Scientist: What is the target, and where does the binder sit?

Colleague: It is a DNA polymerase beta domain protein region from Roseiflexus. The site spans several strands and the neighbouring helices and loops, mixing acidic and hydrophobic side chains. All structures and binding effects here are computed estimates that experiments would have to confirm.

Scientist: The target sequence is: MKWPDAQTVERALREWAQALAEQHSSVVRVGYIGSYARGDWGVGSDVDVVLIIAQSDLPFEQRAAAWDTTSLPVPVDLLVYTLDEWQNLPRDSRFAQVVEREARWVWER

The starting design, an 80-residue helical minibinder, is: QEDELKRRFLALIEEERRKYRNDPDARWILRKASRKASRQPSAESLKRANELYLESALAEVPPGEASEMIERLLAWLRSN

Predicted complex (target, then binder):
């Protein structure tokens, strides 16, 4: 039994992000965090993807459903931030500290 | 019944996601909890997976609104 390795997941994310940005001019940045970014993934691991878009009319909790991640080879936990929210992210939050420590950016406008 | 507990837990999480939509720690934790719960085939596996995850998350966040939210979710799972 084999689960996709980090190289496979990152390549898929780069291709996914490139296609996404070509279809949606609002895409600003795509990256990932968590076990795949740290290298301690295992069987059953999902990938935590951060998608930054220029703006959104949707509240945060409704955004992920608007983006199709089914082409990716592992389950995806998608977090969709607007650029304004990203620029104003509280630096002392646990999330911001994790991003600073381990985020891997695969696409930037 | 099995599907009923899952439905009630997911509804609770969705309520918390709206309440904490501007808290970057809570929004991340609630997203992961929702996704883990959605993938579980039974109430028993849902409780195990989400208790384990939420206990781990509680150990990592500082005391405050996010930790209190996690404690409420754990209490709910343990009592249902």
């Amino acid at each position: 039994m084999k689960w996709p390795d980090a190289q496979t997941v990152e390549r898929a994310l780069r291709e996914w992000a490139q296609a996404l940005a070509e279809q949606h001019s609002s895409v600003v940045r795509v990256g990932y965090i968590g076990s795949y970014a740290r290298g301690d993934w295992g069987v059953g691991s999902d990938v935590d993807v951060v998608l930054i878009i220029a703006q959104s009319d949707l509240p945060f909790e409704q955004r992920a459903a608007a983006w199709d991640t089914t082409s990716l080879p592992v389950p995806v936990d998608l977090l969709v931030y607007t650029l304004d929210e990203w620029q104003n992210l509280p630096r002392d939050s646990r999330f911001a500290q994790v991003v600073e420590r381990e985020a891997r950016w695969v696409w930037e406008r | 019944q099995e599907d009923e507990l899952k439905r009630r837990f997911l509804a609770l999480i969705e309520e918390e996601r709206r309440k904490y939509r501007n808290d970057p720690d809570a929004r991340w934790i609630l997203r992961k909890a929702s996704r883990k719960a959605s993938r579980q085939p039974s109430a028993e596996s849902l409780k195990r997976a989400n208790e384990l995850y939420l206990e781990s998350a509680l150990a990592e966040v500082p005391p405050g609104e996010a930790s209190e939210m996690i404690e409420r979710l754990l209490a709910w799972l343990r009592s249902n």

How do they meet?

Colleague: Mostly through the binder's second helix. Its Pro24, Arg27 and Trp28 lie against hydrophobic target residues, while Lys32, Arg35 and Arg39 face target aspartates. Before that helix, Arg17, Arg18 and Arg21 gather around the target's Glu61.

Scientist: What are the binder changes Arg39 to His and Glu60 to Lys likely to do to binding?

Colleague: Likely enhance it, making this the running best. Position 39 loses its salt bridge to the target's Asp46, but Arg35 now rests against that residue, and Arg27 pairs with the target's Glu85. Lys60, in the third helix, lies against the target's Arg94 despite their like charges. Neither change can be credited alone.

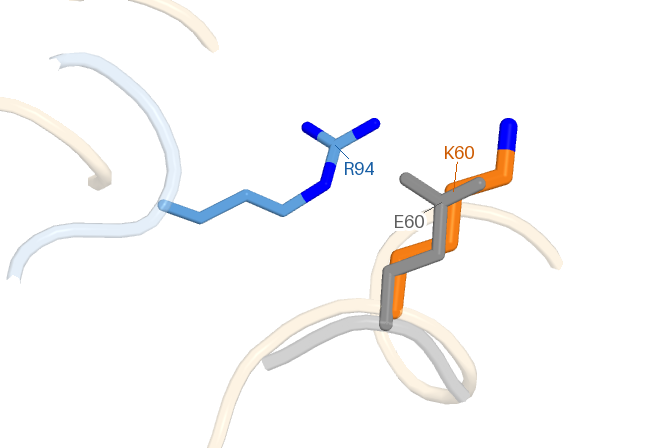
Glu60 to Lys beside the target's Arg94, with the old side chain gray, the new one orange and target residues blue. Each close-up shows one of several predicted models, with close polar atoms joined by dashes; the text counts only contacts that most of the models share.

Scientist: With Glu14 to Gln and Arg17 to Met, is the variant a stronger or weaker binder than the running best?

Colleague: Weaker, by prediction. Both sit in the first helix. Gln14 only grazes the target's Glu61. Met17 still touches it, but its side chain cannot donate the hydrogen bond arginine makes to that backbone, which may explain the decline.

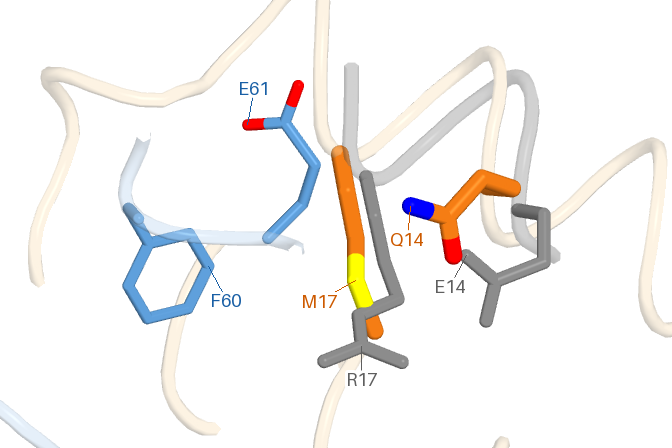
Arg17 to Met and Glu14 to Gln, with the target's Phe60 and Glu61.

Scientist: True or false: the variant with Ser34 to Met, His39 to Glu and Ser67 to Ala binds less tightly than the running best.

Colleague: False; it is predicted to bind more tightly, and these changes carry forward. Positions 34 and 67 make no lasting target contact before or after, and Glu39 just brushes the target's Pro75. Trp28 gains a hydrogen bond to the target's Asp48, but the changed residues' own contacts don't explain the gain.

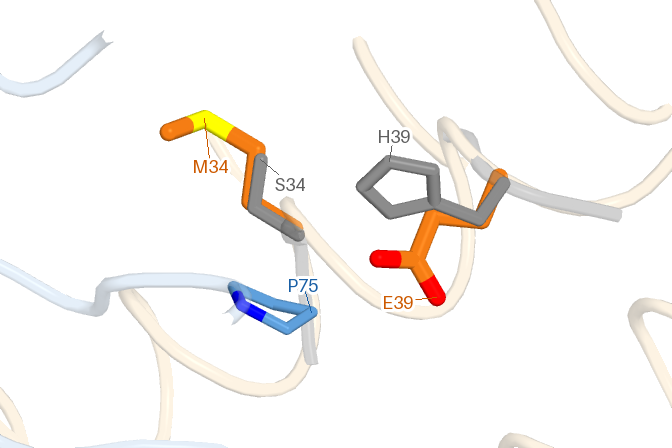
His39 to Glu and Ser34 to Met, with the target's Pro75.

Scientist: Do Glu14 to Gln, Arg31 to Val and Ile70 to Val make a weaker or stronger partner for the target?

Colleague: Much weaker, the predictions suggest. Positions 14 and 70 stay clear of the target. Val31, in the second helix, keeps arginine's contacts with the target's Asp77 and Leu79 and adds Phe60, but brings no positive charge to this acidic surface. Arg17, Arg18 and Arg21 also lose contacts, hinting at a shifted fit.

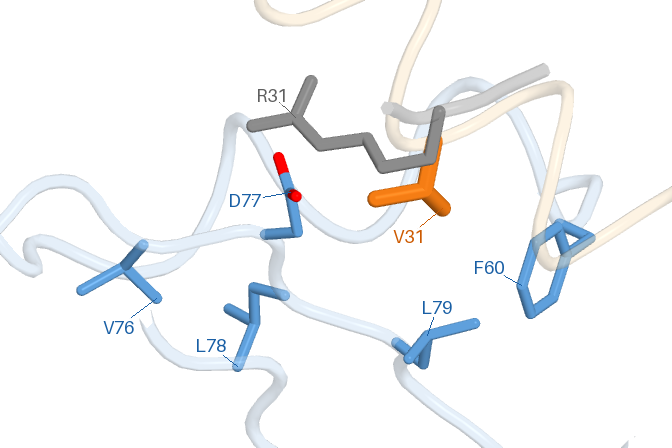
Arg31 to Val among the target's Phe60, Asp77 and Leu79.

Scientist: What are Arg17 to His, Pro24 to Ala and Arg35 to Asn likely to do to binding?

Colleague: Likely diminish it sharply. His17 loses the hydrogen bond to the target's Glu61. Pro24 nestles among the target's Leu89, Pro90, Ser93 and Phe95, whereas the smaller alanine reaches only Phe95. Neutral Asn35 makes hydrogen bonds to the target's Val76 and Asp77 but gives up salt bridges to Asp46 and Asp77. Any of these could contribute.

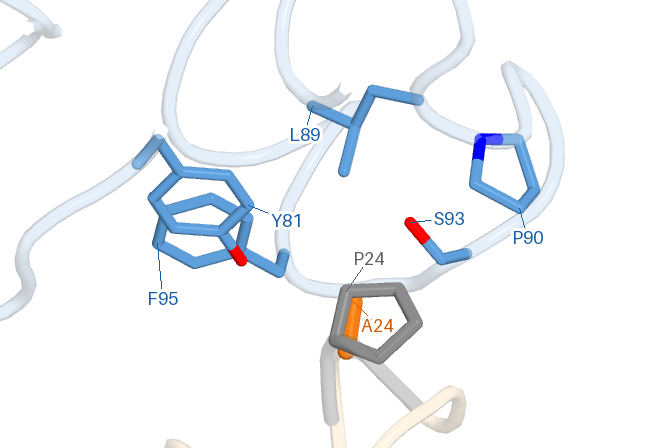
Pro24 to Ala beside the target's Leu89, Pro90, Ser93 and Phe95.

Scientist: Is the variant with Arg18 to Asp, Arg21 to Tyr and Arg27 to Glu stronger or weaker than the running best?

Colleague: Far weaker in the prediction, with no reliable bound arrangement. In the running best, Arg18 touches the target's Glu61, Arg21 forms a salt bridge with it, and Arg27 forms one with Glu85. Putting acids opposite those glutamates plausibly turns attraction into repulsion.

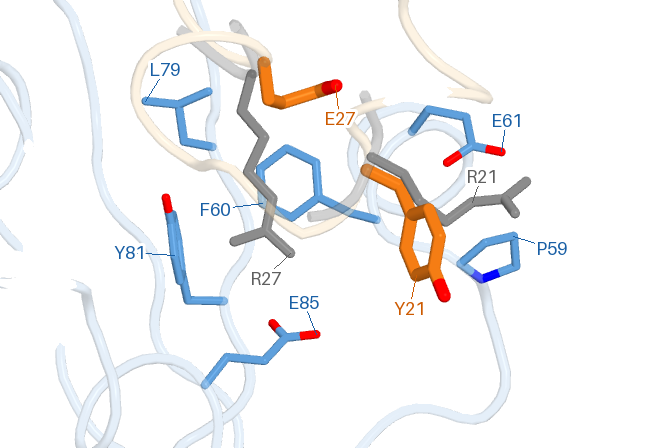
Arg27 to Glu and Arg21 to Tyr, overlaid on the earlier design's pose, with the target's Glu61, Tyr81 and Glu85.

Scientist: True or false: the variant with Arg21 to Val and Arg27 to Asp binds less tightly than the running best.

Colleague: True, far less tightly by prediction, and its placement is uncertain. Valine cannot replace the loop residue Arg21's salt bridge. Arg27 lies along the target's Phe60 and Tyr81 and hydrogen-bonds to the tyrosine, a role for which aspartate is probably too short.

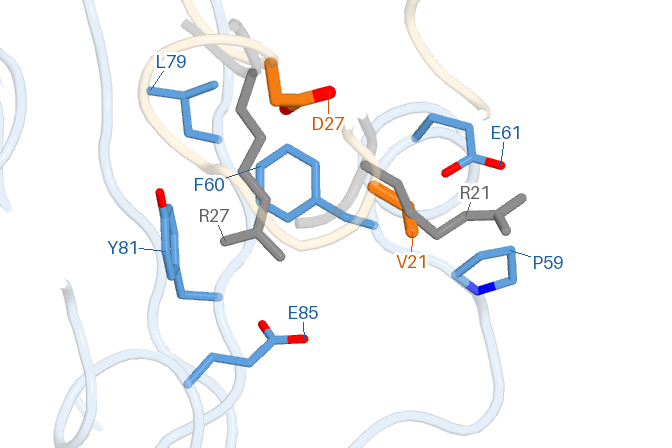
Arg27 to Asp and Arg21 to Val, overlaid on the earlier design's pose, with the target's Phe60, Glu61 and Tyr81.

Scientist: Do Arg27 to Glu and Arg31 to Glu make a weaker or stronger partner?

Colleague: Far weaker, it appears, as no dependable complex is predicted. These arginines sit one helical turn apart, meeting the target's Glu85 and Asp77 respectively. Reversing both charges would set acid against acid.

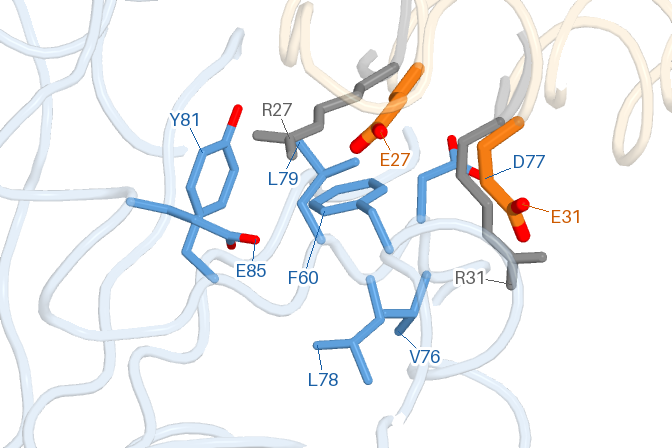
Arg27 to Glu and Arg31 to Glu, overlaid on the earlier design's pose, with the target's Asp77, Tyr81 and Glu85.

Scientist: What are Arg17 to Met, Arg31 to Val and Glu71 to Arg likely to do to binding?

Colleague: Likely diminish it. Met17 again lacks the hydrogen bond to the target's Glu61. Val31 again reaches the target's Phe60, while Arg27 loses its bond to Tyr81 and sits near the like-charged Arg63. Position 71 stays off the interface. The drop is milder than in the earlier Val31 variant, so the accompanying changes seem to matter.

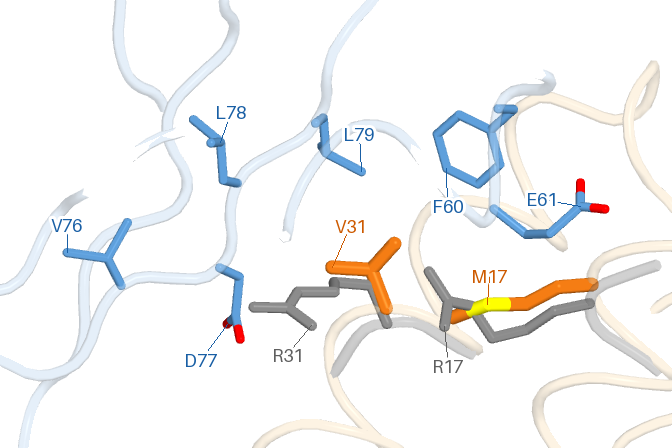
Arg31 to Val and Arg17 to Met, with the target's Phe60, Glu61, Asp77 and Leu79.

Scientist: With Arg21 to His, Arg31 to Lys and Glu39 to His, is the variant stronger or weaker than the running best?

Colleague: Much weaker, as modelled. His21 loses the salt bridge to the target's Glu61, and His39 drops the faint contact with Pro75. Lys31 keeps the charge and still meets the target's Asp77, but no longer Leu79, so arginine's shape may count too. Trp28 also parts from the target's Asp48.

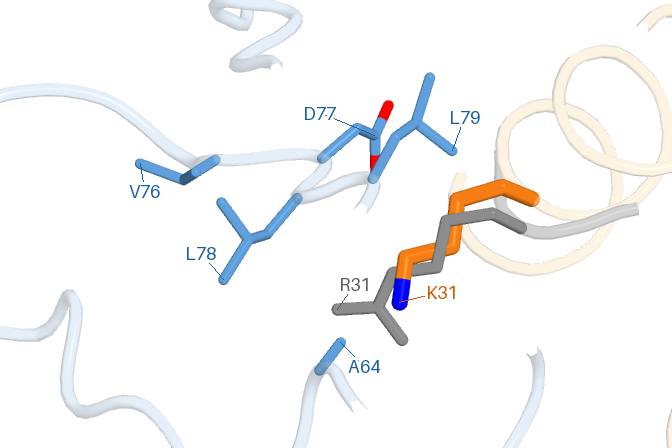
Arg31 to Lys beside the target's Asp77, Leu78 and Leu79.

Scientist: True or false: the variant with Arg18 to Lys, Pro24 to Ile and Arg27 to Gln binds less tightly than the running best.

Colleague: True; predicted binding falls steeply, with no trustworthy placement. Lys18 preserves the charge near the target's Glu61, but glutamine cannot form Arg27's salt bridge to Glu85, and branched isoleucine may fit poorly where proline meets Leu89 and Phe95.

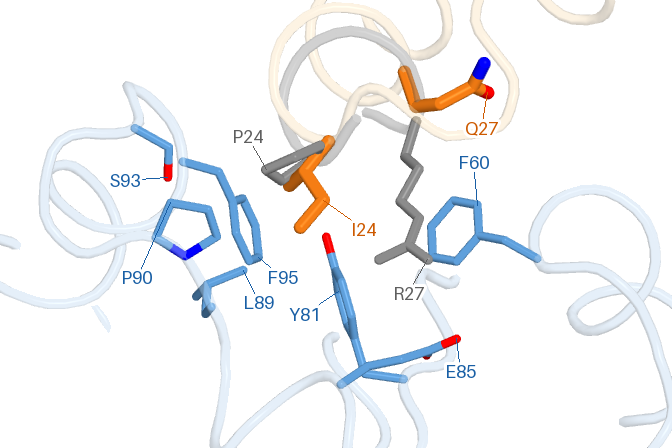
Pro24 to Ile and Arg27 to Gln, with the target's Tyr81, Glu85, Leu89 and Phe95.

Scientist: Do Arg21 to Leu and Arg35 to Lys make a weaker or stronger partner?

Colleague: Much weaker, it appears, and the predicted position is unreliable. Leucine has no charge to offer the target's Glu61. Lysine stays positive, but lacks the broad guanidinium group that lets Arg35 bridge the target's Asp46 and Asp77. Either loss could matter.

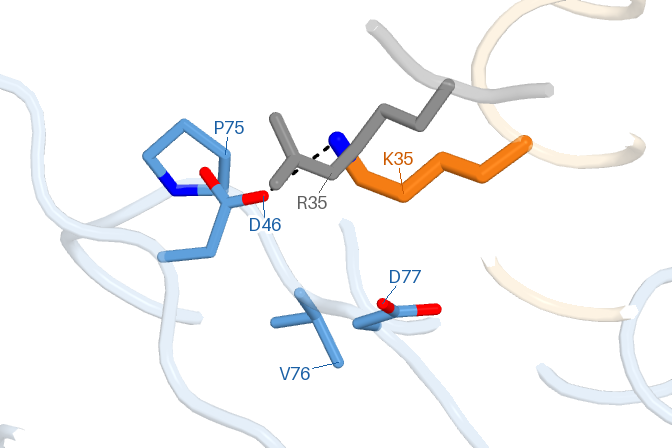
Arg35 to Lys near the target's Asp46, Pro75 and Asp77.

Scientist: What are Arg17 to Lys and Arg35 to Lys likely to do to binding?

Colleague: Likely diminish it greatly, although net charge is unchanged. Lys17 touches the target's Glu61 without the backbone hydrogen bond. Lys35 loses its salt bridges and only skims the target's Asp46, Pro75 and Val76. This suggests that arginine's reach and hydrogen-bonding geometry matter at one or both positions.

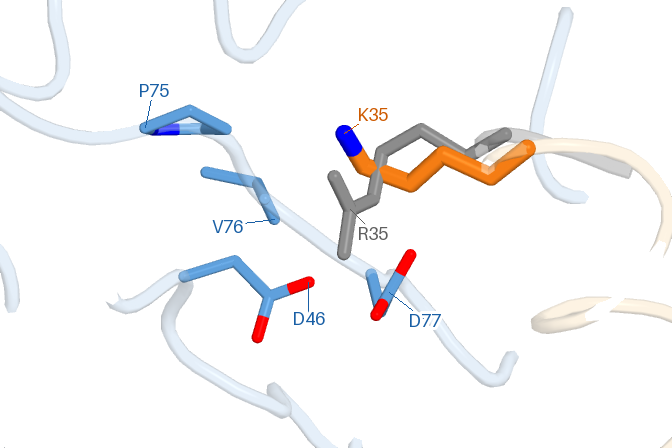
Arg35 to Lys with the target's Asp46, Pro75, Val76 and Asp77.

Scientist: Is the variant with Arg17 to Glu, Asp25 to Glu and Trp28 to Arg stronger or weaker than the running best?

Colleague: Far weaker by prediction, with no convincing docking. Trp28 lies among the target's Ile33, Leu79, Phe95 and Val98, an oily patch that probably suits arginine badly. Asp25 hydrogen-bonds to the backbone of the target's Arg94 and Phe95, which longer glutamate may overshoot. Glu17 would face the like-charged Glu61.

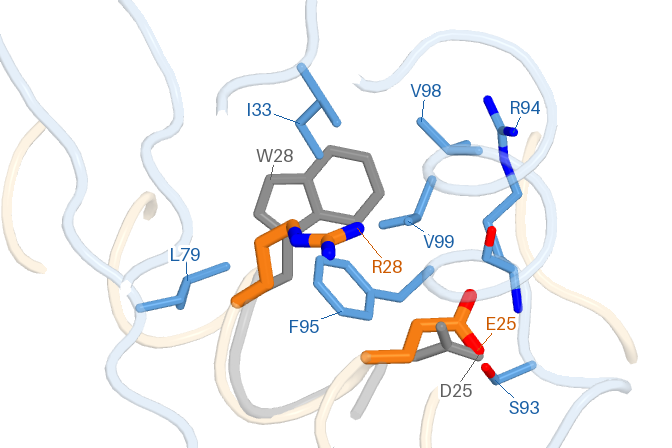
Trp28 to Arg and Asp25 to Glu, overlaid on the earlier design's pose, with the target's Ile33, Leu79, Arg94 and Phe95.

Scientist: True or false: the variant with Lys32 to Tyr and Lys60 to Phe binds less tightly than the running best.

Colleague: True, much less tightly, as computed. Lys32 forms salt bridges with the target's Asp46, Asp48 and Asp77, a cluster that neutral tyrosine hardly reaches. The binder's Phe60 removes a like-charge pairing, adds a backbone hydrogen bond to the target's Arg94 and contacts Val98, so the lost salt bridges seem the likelier cause.

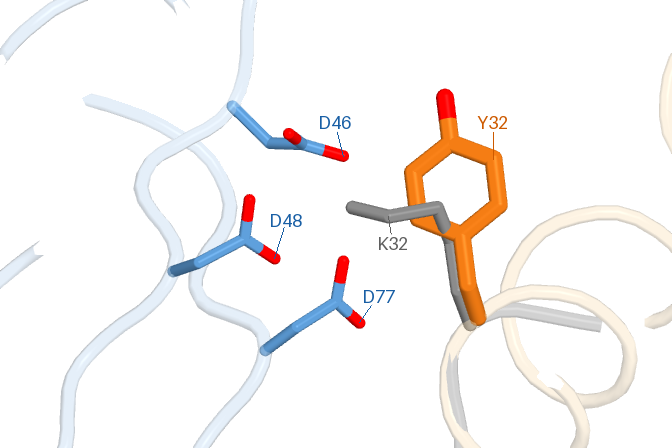
Lys32 to Tyr facing the target's Asp46, Asp48 and Asp77.

Scientist: Do Pro24 to Met, Trp28 to Ile and Lys32 to Arg make a weaker or stronger partner?

Colleague: Far weaker, it appears, with no well-defined complex predicted. Isoleucine is hydrophobic but smaller than tryptophan, and cannot hydrogen-bond to the target's Asp48. Methionine lacks proline's compact ring, and arginine might crowd the aspartate cluster. Their separate effects are unknown.

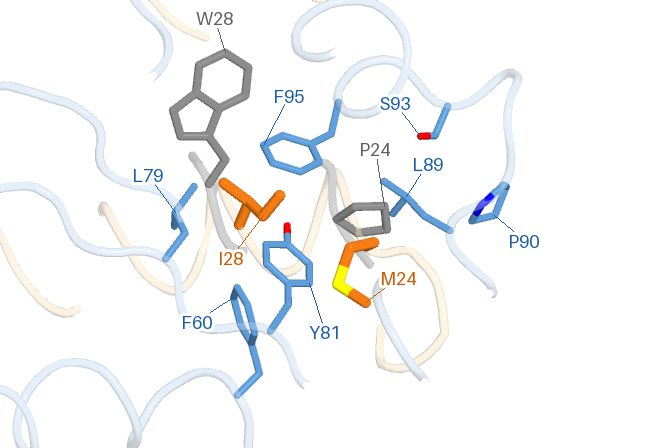
Trp28 to Ile and Pro24 to Met, with the target's Leu79, Leu89, Pro90 and Phe95.

Scientist: Which design is best overall?

Colleague: The one carrying Ser34 to Met, Arg39 to Glu, Glu60 to Lys and Ser67 to Ala. It is predicted to bind far better than the start, with a confidently modelled interface.

Its sequence is: QEDELKRRFLALIEEERRKYRNDPDARWILRKAMRKASEQPSAESLKRANELYLESALAKVPPGEAAEMIERLLAWLRSN

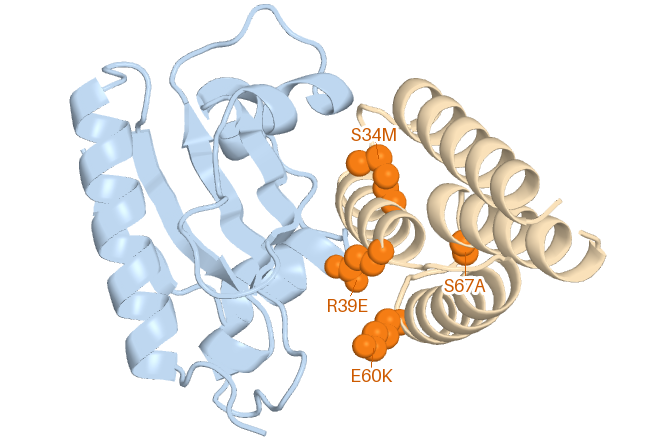
The final complex, with the target pale blue, the binder pale orange and side chains that differ from the start as orange spheres.

Scientist: What does this target want from a binder?

Colleague: The predictions favor a hydrophobic core contact flanked by positive charges. Trp28 supplies a large ring for the target's Ile33, Leu79, Phe95 and Val98 and a hydrogen bond to Asp48. Compact Pro24 fits by the target's Leu89 and Pro90, and short Asp25 bonds to the nearby backbone.

Around them, the predictions favor arginines at binder positions 17, 18 and 21 for the target's Glu61, Arg27 for Tyr81 and Glu85, Arg31 for Asp77 and Leu79, and Lys32 and Arg35 for the aspartate cluster. They disfavor acidic or neutral replacements there, and even variants swapping arginine for lysine fare poorly. Since changes always come in groups, each position's share is an inference. The predicted gains come with changes at or beyond the interface's edge, leaving these central residues intact.